A histidine on a loop of dihydrofolate reductase, the enzyme that reduces dihydrofolate to tetrahydrofolate, lies at the center of the site addressed by this 115-residue nanobody. Every structure here is a prediction, and each effect on binding is a judgment computed from the modelled interface, with nothing measured.

Target sequence: MTEPNVTLVVAVSSNGIIGRDGGLPWHLPSDLKRFKALTLGKPVIMGRKTWASIGRPLPGRPNIVISRDANFTAEGAVVVASLEAALAEGRRLAVELGTGEVCVIGGGEIYRQAIGLADILHVTTVAAEVDGDTRFPTIDPAIFEKTVDEPLPRGEKDSHAMHFSTWRRKS

Starting nanobody: QVQLQESGGGLVQPGGSLRLSCAASGSVFRRNNMGWYRQPPGKQREWVATISRGGSTDYADSVKGRFAISRDNAKNTVYLQMNDLKPEDTAVYYCNAFNSFLDSWGQGTQVTVSS

Computed backbone of the complex, before any changes:
Amino acid sequence: MTEPNVTLVVAVSSNGIIGRDGGLPWHLPSDLKRFKALTLGKPVIMGRKTWASIGRPLPGRPNIVISRDANFTAEGAVVVASLEAALAEGRRLAVELGTGEVCVIGGGEIYRQAIGLADILHVTTVAAEVDGDTRFPTIDPAIFEKTVDEPLPRGEKDSHAMHFSTWRRKS
Amino acid sequence: QVQLQESGGGLVQPGGSLRLSCAASGSVFRRNNMGWYRQPPGKQREWVATISRGGSTDYADSVKGRFAISRDNAKNTVYLQMNDLKPEDTAVYYCNAFNSFLDSWGQGTQVTVSS
């Protein structure tokens, strides 16, 4: 059995921003639908700040939260102390579920740690420039090959236009 | 469960003004960005405006300069001030609360701009 892939899923501004104090001002129902389709039935790994921003467990997916605070609890999620522990738990659950991958959904520090271990990146680039303090790591084209590259016209429900790309780690 | 409740819709003449309100639970409000959408007769729901947790705003081109979104964190309420209303602004207006992973919607309030 092939070890489950590590997949990063992210929405990022055109200038590379994934987070800022006060939140990002875009709403993209089309991207929320795609995010659900990419992650449903699969383990999802996130940091404590991302967990807090969601406000509840994402339904239909095992939720794994990374926190070094031994007193931290998250009802409806498995709490682990490190990315390594999160990937171990996520891969174990992926095997049990038969899904073939584990998804990393943020935030910035978790993405920075995880990109070196990632097999697949699903990136939604939002047509917005944002002043912010958290960036997605640079995708190195020597390491990752873009296998999907499609502009997504702004749907009437989306606040902004998007561009979707999938990157796969080169063999 | 998220609950969002819109109010303030009604009938108004072209050139008139209305202020829409949307109340949310405190935990939903603090965690989320807020937005307004509208559904004109016979059309799909379309984006109008968003306001982030920190107060940053953005608007659809069709309403820039006429509409203003604001939030009152003490009252857990988001507002849409609509000025210089035109017949094409006629729609059901929906409030929503959203983040990068989930969204929630109100039931809507009717705005009709007619002479």

Residues are numbered sequentially along each chain, without an antibody numbering scheme. The central histidine is the target's His27. Each variant is made from the running best, initially the starting nanobody, and compared with it.

The replacement L102E alters a CDR3 leucine that rests against the target's Ile54, Arg56 and Leu58. Predicted affinity increases, and the variant becomes the running best. Glu102 forms a salt bridge with Arg56 while still touching Leu58, and the binder's Phe101 also reaches Leu58. A polar partner for the arginine probably outweighs the loss of a hydrogen bond from the binder's Asn99 to the target's Ser53 backbone.

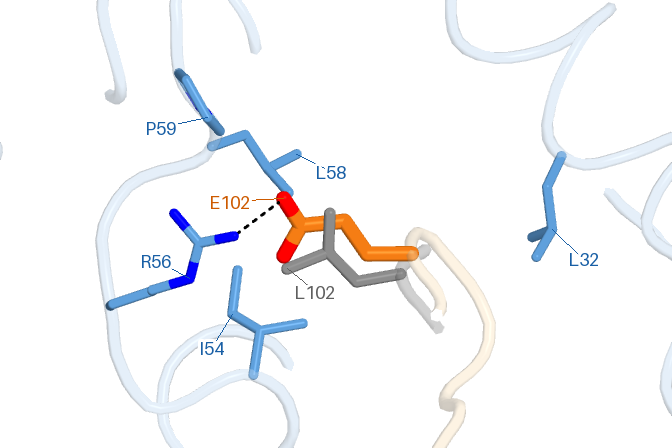
L102E beside target Ile54, Arg56 and Leu58, with the old side chain gray, the new one orange and target residues blue. Here and below, any dashes link polar atoms that lie close in one sampled model; the text counts only contacts that most of the models share.

D103E lengthens the neighboring CDR3 aspartate, which hydrogen-bonds to the target's His27 and lies against both His27 and Leu32. This variant scores below the running best. Glu103 keeps the hydrogen bond and the Leu32 contact but no longer packs against the histidine, suggesting that the longer chain fits less snugly.

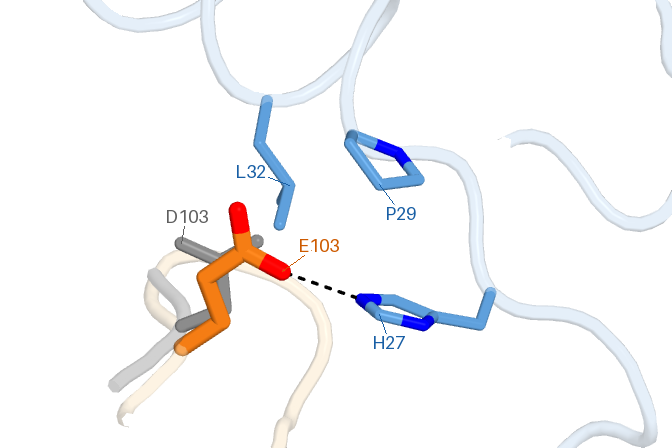
D103E with target His27, Pro29 and Leu32.

D103Y puts an aromatic ring in place of the same aspartate, next to His27 and Leu32. The replacement is predicted to weaken binding greatly. No reliable pose emerges, so contacts cannot explain the result, though added bulk and lost charge may both contribute.

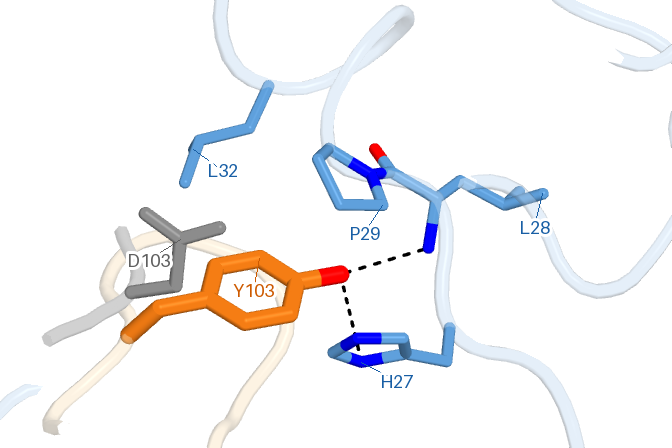
D103Y with target His27, Leu28, Pro29 and Leu32.

In CDR2, S52D replaces a serine that hydrogen-bonds to the backbone of the target's Gly22 and touches Gly23. Predicted affinity is essentially unchanged, and Ser52 stays. Asp52 contacts both glycines and forms a salt bridge with the target's Arg20, which perhaps only compensates for the lost backbone bond.

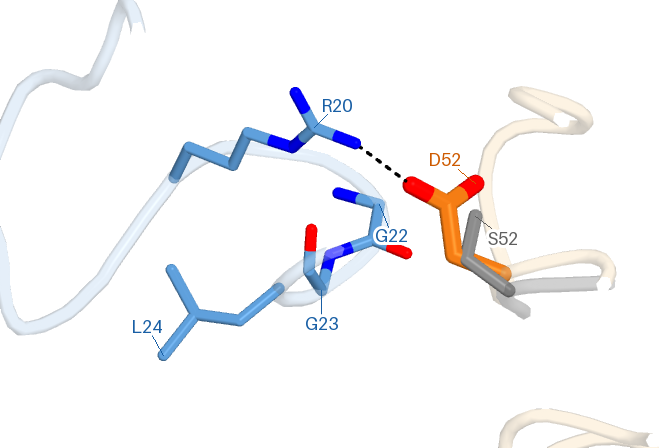
S52D with target Arg20, Gly22, Gly23 and Leu24.

G54D adds a side chain to a CDR2 glycine whose backbone hydrogen-bonds to that of the target's Gly22. The variant scores level with the running best and is not kept. Asp54 leans on Gly22, but both its own backbone bond and that of the binder's Ser52 disappear, so this edge of the interface seems to tolerate some rearrangement.

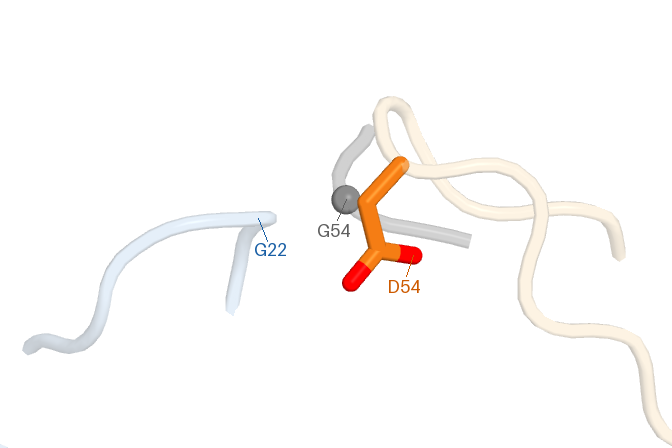
G54D with target Gly22.

The CDR1 arginine altered by R31K hydrogen-bonds to the backbone of the target's Ala52 and sits against Gly55. Predicted binding scarcely changes, and the arginine is retained. Lys31 keeps only the Gly55 contact, which suggests that the hydrogen bond contributes little.

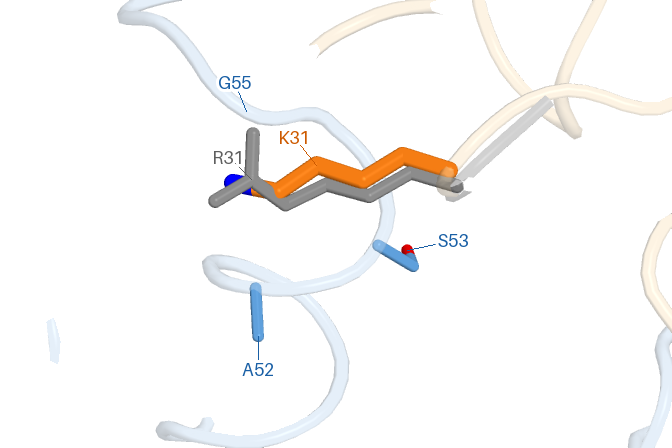
R31K with target Ala52, Ser53 and Gly55.

F98P replaces a CDR3 phenylalanine that packs against the target's Trp26 and His27. The variant is expected to be a much weaker binder, and it cannot be placed on the target with confidence. Proline removes the aromatic surface and restricts the backbone, either of which could disturb the loop.

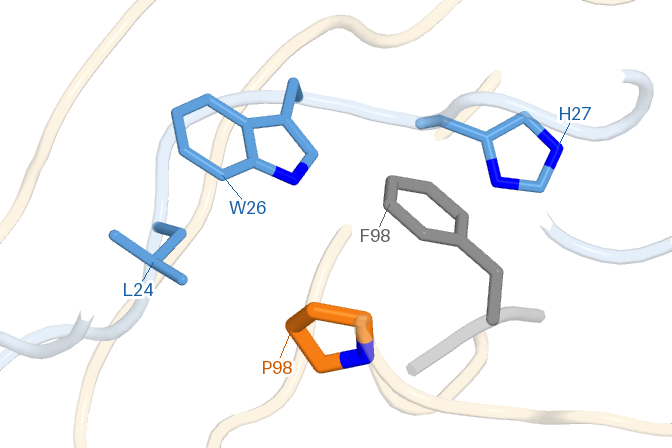
F98P with target Leu24, Trp26 and His27.

N33F exchanges a CDR1 asparagine, hydrogen-bonded to the backbone of the target's Leu24, for phenylalanine. This is predicted to destabilize the complex severely. There is no dependable model of the new contacts, but a large ring that cannot donate that hydrogen bond plausibly fits poorly so near the target's main chain.

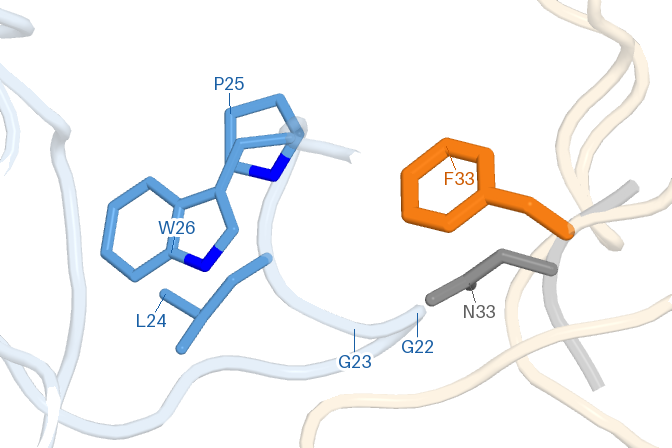
N33F with the target loop from Gly22 to Trp26.

D103S shortens and neutralizes the binder aspartate that contacts His27 and Leu32. Predicted affinity decreases sharply, and the pose is again uncertain. Since small and large neutral residues both fare worse than glutamate, the position appears to favor a carboxylate, preferably at aspartate's length.

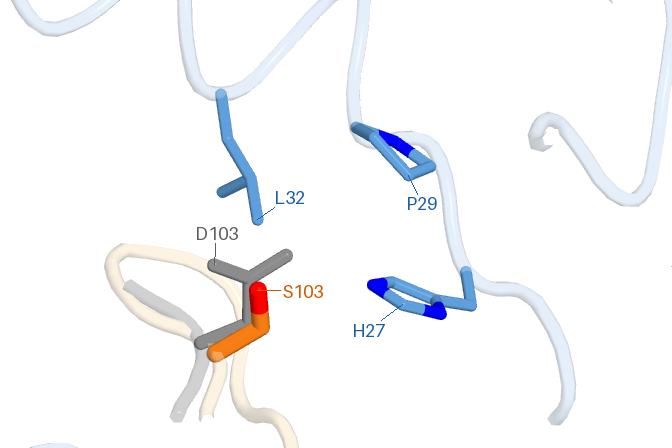
D103S with target His27, Pro29 and Leu32.

F98Y adds a hydroxyl to the CDR3 ring lying against Trp26 and His27. It is predicted to strengthen binding and joins L102E in the running best. Tyr98 keeps both contacts, extends to the target's Leu28 and Leu32, and hydrogen-bonds to the Leu28 backbone, which probably anchors the ring.

The surrounding contacts shift as well. The binder's Thr50 gains a hydrogen bond to His27 while Tyr37 and Asp103 lose theirs, and Phe101 leaves the target's Leu58. The binder's Asn33 adds a bond to the Trp26 backbone, and Arg31 now touches the target's Ser53.

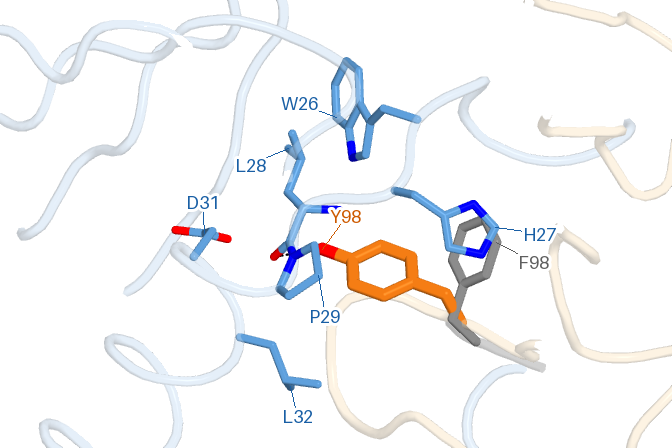
F98Y with target Trp26, His27, Leu28 and Leu32.

Y98D swaps that tyrosine, with its packing on Trp26, His27, Leu28 and Leu32 and its backbone hydrogen bond, for a short acid. Predicted affinity decreases. Asp98 touches only His27, and the binder's Thr50 loses its bond to that residue. New contacts from the binder's Asn96 and Asn99 apparently cannot make up for the missing ring.

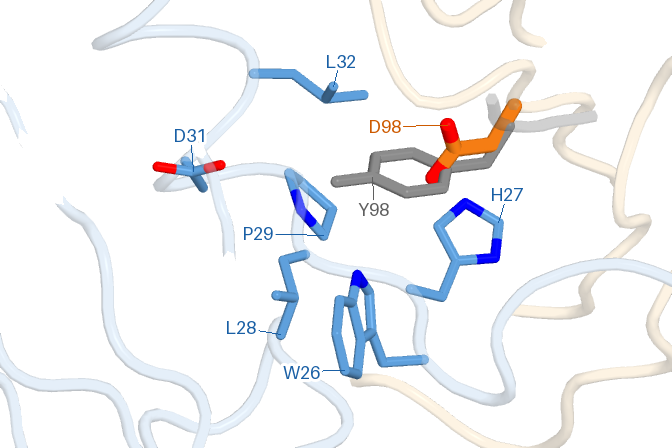
Y98D with target Trp26, His27, Leu28 and Leu32.

T50R enlarges the binder's CDR2 threonine, which touches and hydrogen-bonds to His27. The variant is expected to be a weaker binder. Arg50 lies against the target's Pro25 instead. Although the binder's Tyr37 and Asp103 regain their bonds to His27, Asn33 loses its bonds to the Leu24 and Trp26 backbone, so the long side chain may unseat this loop.

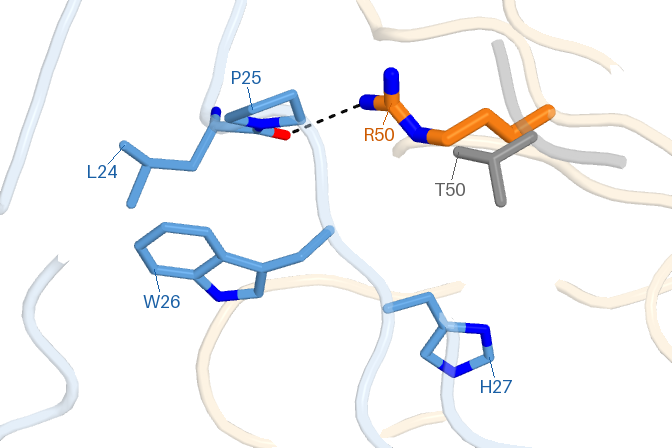
T50R with target Leu24, Pro25, Trp26 and His27.

E102Q neutralizes the binder glutamate that pairs with the target's Arg56 and touches Leu58. The two designs score about equally, and Glu102 remains. Gln102 hydrogen-bonds to both the side chain and backbone of Arg56 and packs against Arg56 and Leu58. The earlier gain over leucine therefore seems to need polar complementarity more than a formal charge.

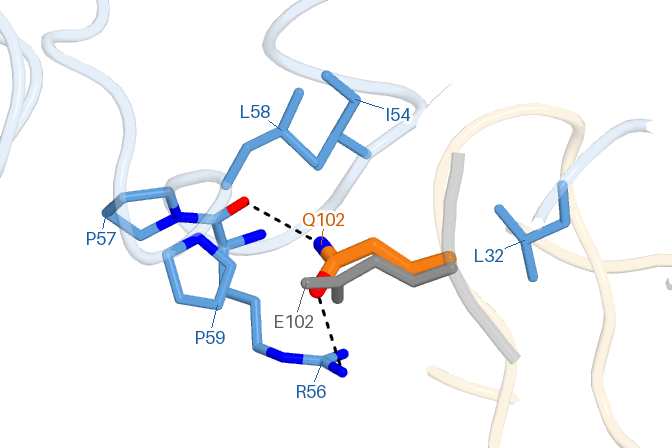
E102Q with target Ile54, Arg56 and Leu58.

R53K alters a CDR2 arginine that rests on the target's Gly22 and forms a backbone-to-backbone hydrogen bond with it. Predicted affinity holds steady, and the replacement is not adopted. Lys53 reproduces both contacts, as might be expected when the hydrogen bond comes from the main chain.

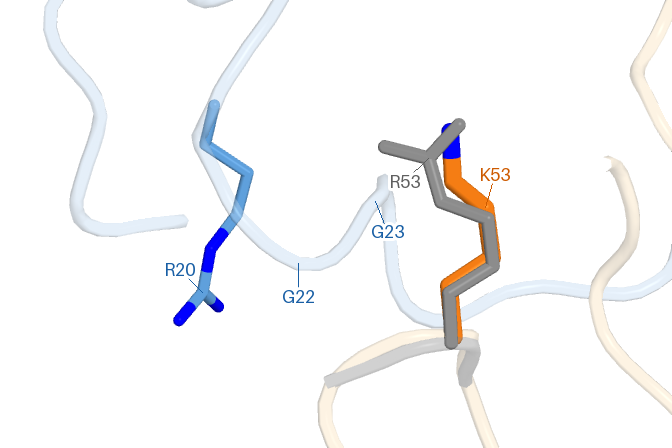
R53K with target Arg20, Gly22 and Gly23.

D58I replaces a CDR2 aspartate that hydrogen-bonds to the target's His160 in the starting design but only grazes it in the running best. The variant scores far above the running best and takes its place. Ile58 makes only glancing contact with the target's Pro25, Trp26, Ser159 and His160, too little to explain so large a gain. One possibility is that a nonpolar side chain avoids the cost of partly burying a poorly paired charge.

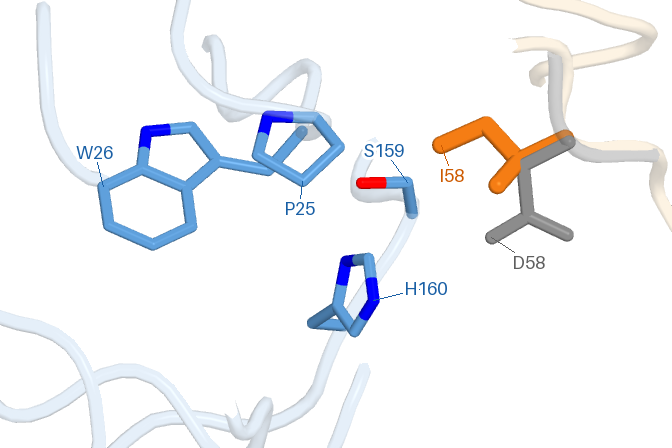
D58I with target Pro25, Trp26, Ser159 and His160.

G35S introduces a side chain at a CDR1 glycine that just brushes His27. The replacement is predicted to weaken binding substantially. Ser35 packs against and hydrogen-bonds to the histidine, and the binder's Asn96 also packs against it, but the bond from the binder's Thr50 is lost. The glycine may leave room that His27 needs, although these contacts do not clearly account for the size of the effect.

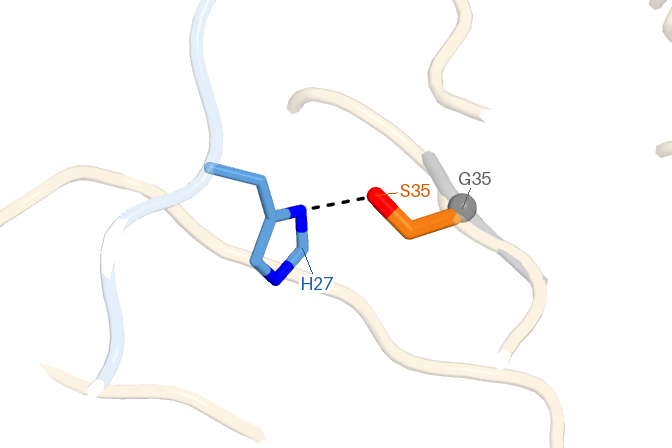
G35S with target His27.

The best design overall carries L102E, F98Y and D58I. It scores far above the starting nanobody, and its interface is modelled with confidence.

Final nanobody: QVQLQESGGGLVQPGGSLRLSCAASGSVFRRNNMGWYRQPPGKQREWVATISRGGSTIYADSVKGRFAISRDNAKNTVYLQMNDLKPEDTAVYYCNAYNSFEDSWGQGTQVTVSS

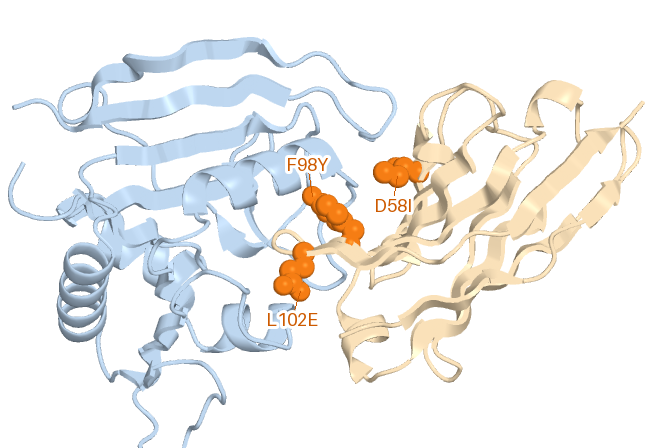
The final complex, with the target pale blue, the binder pale orange and side chains that differ from the start as orange spheres.

The predictions favor a binder that surrounds the target's His27 without crowding it. On the binder, this means Thr50 and Asn96 as hydrogen-bonding partners, glycine at 35, aspartate at 103, and a tyrosine at 98 that both packs and reaches the Leu28 backbone. They also favor Asn33 against the target's loop backbone, glutamate or glutamine at 102 facing Arg56, and isoleucine over aspartate at 58. The binder's Phe101 packs among the target's Phe35, Thr50, Ile54 and Ile105, while framework residues Tyr37 and Trp47 meet the loop around Lys157, though none of these three is varied here.

The replacements tried at binder positions 31, 52, 53 and 54 make little predicted difference. The predictions disfavor bulk at 33 and 50, even a small side chain at 35, loss of the ring at 98, and lengthening or neutralizing Asp103. A new hydrogen bond or salt bridge is not reliably favored when it displaces an existing one.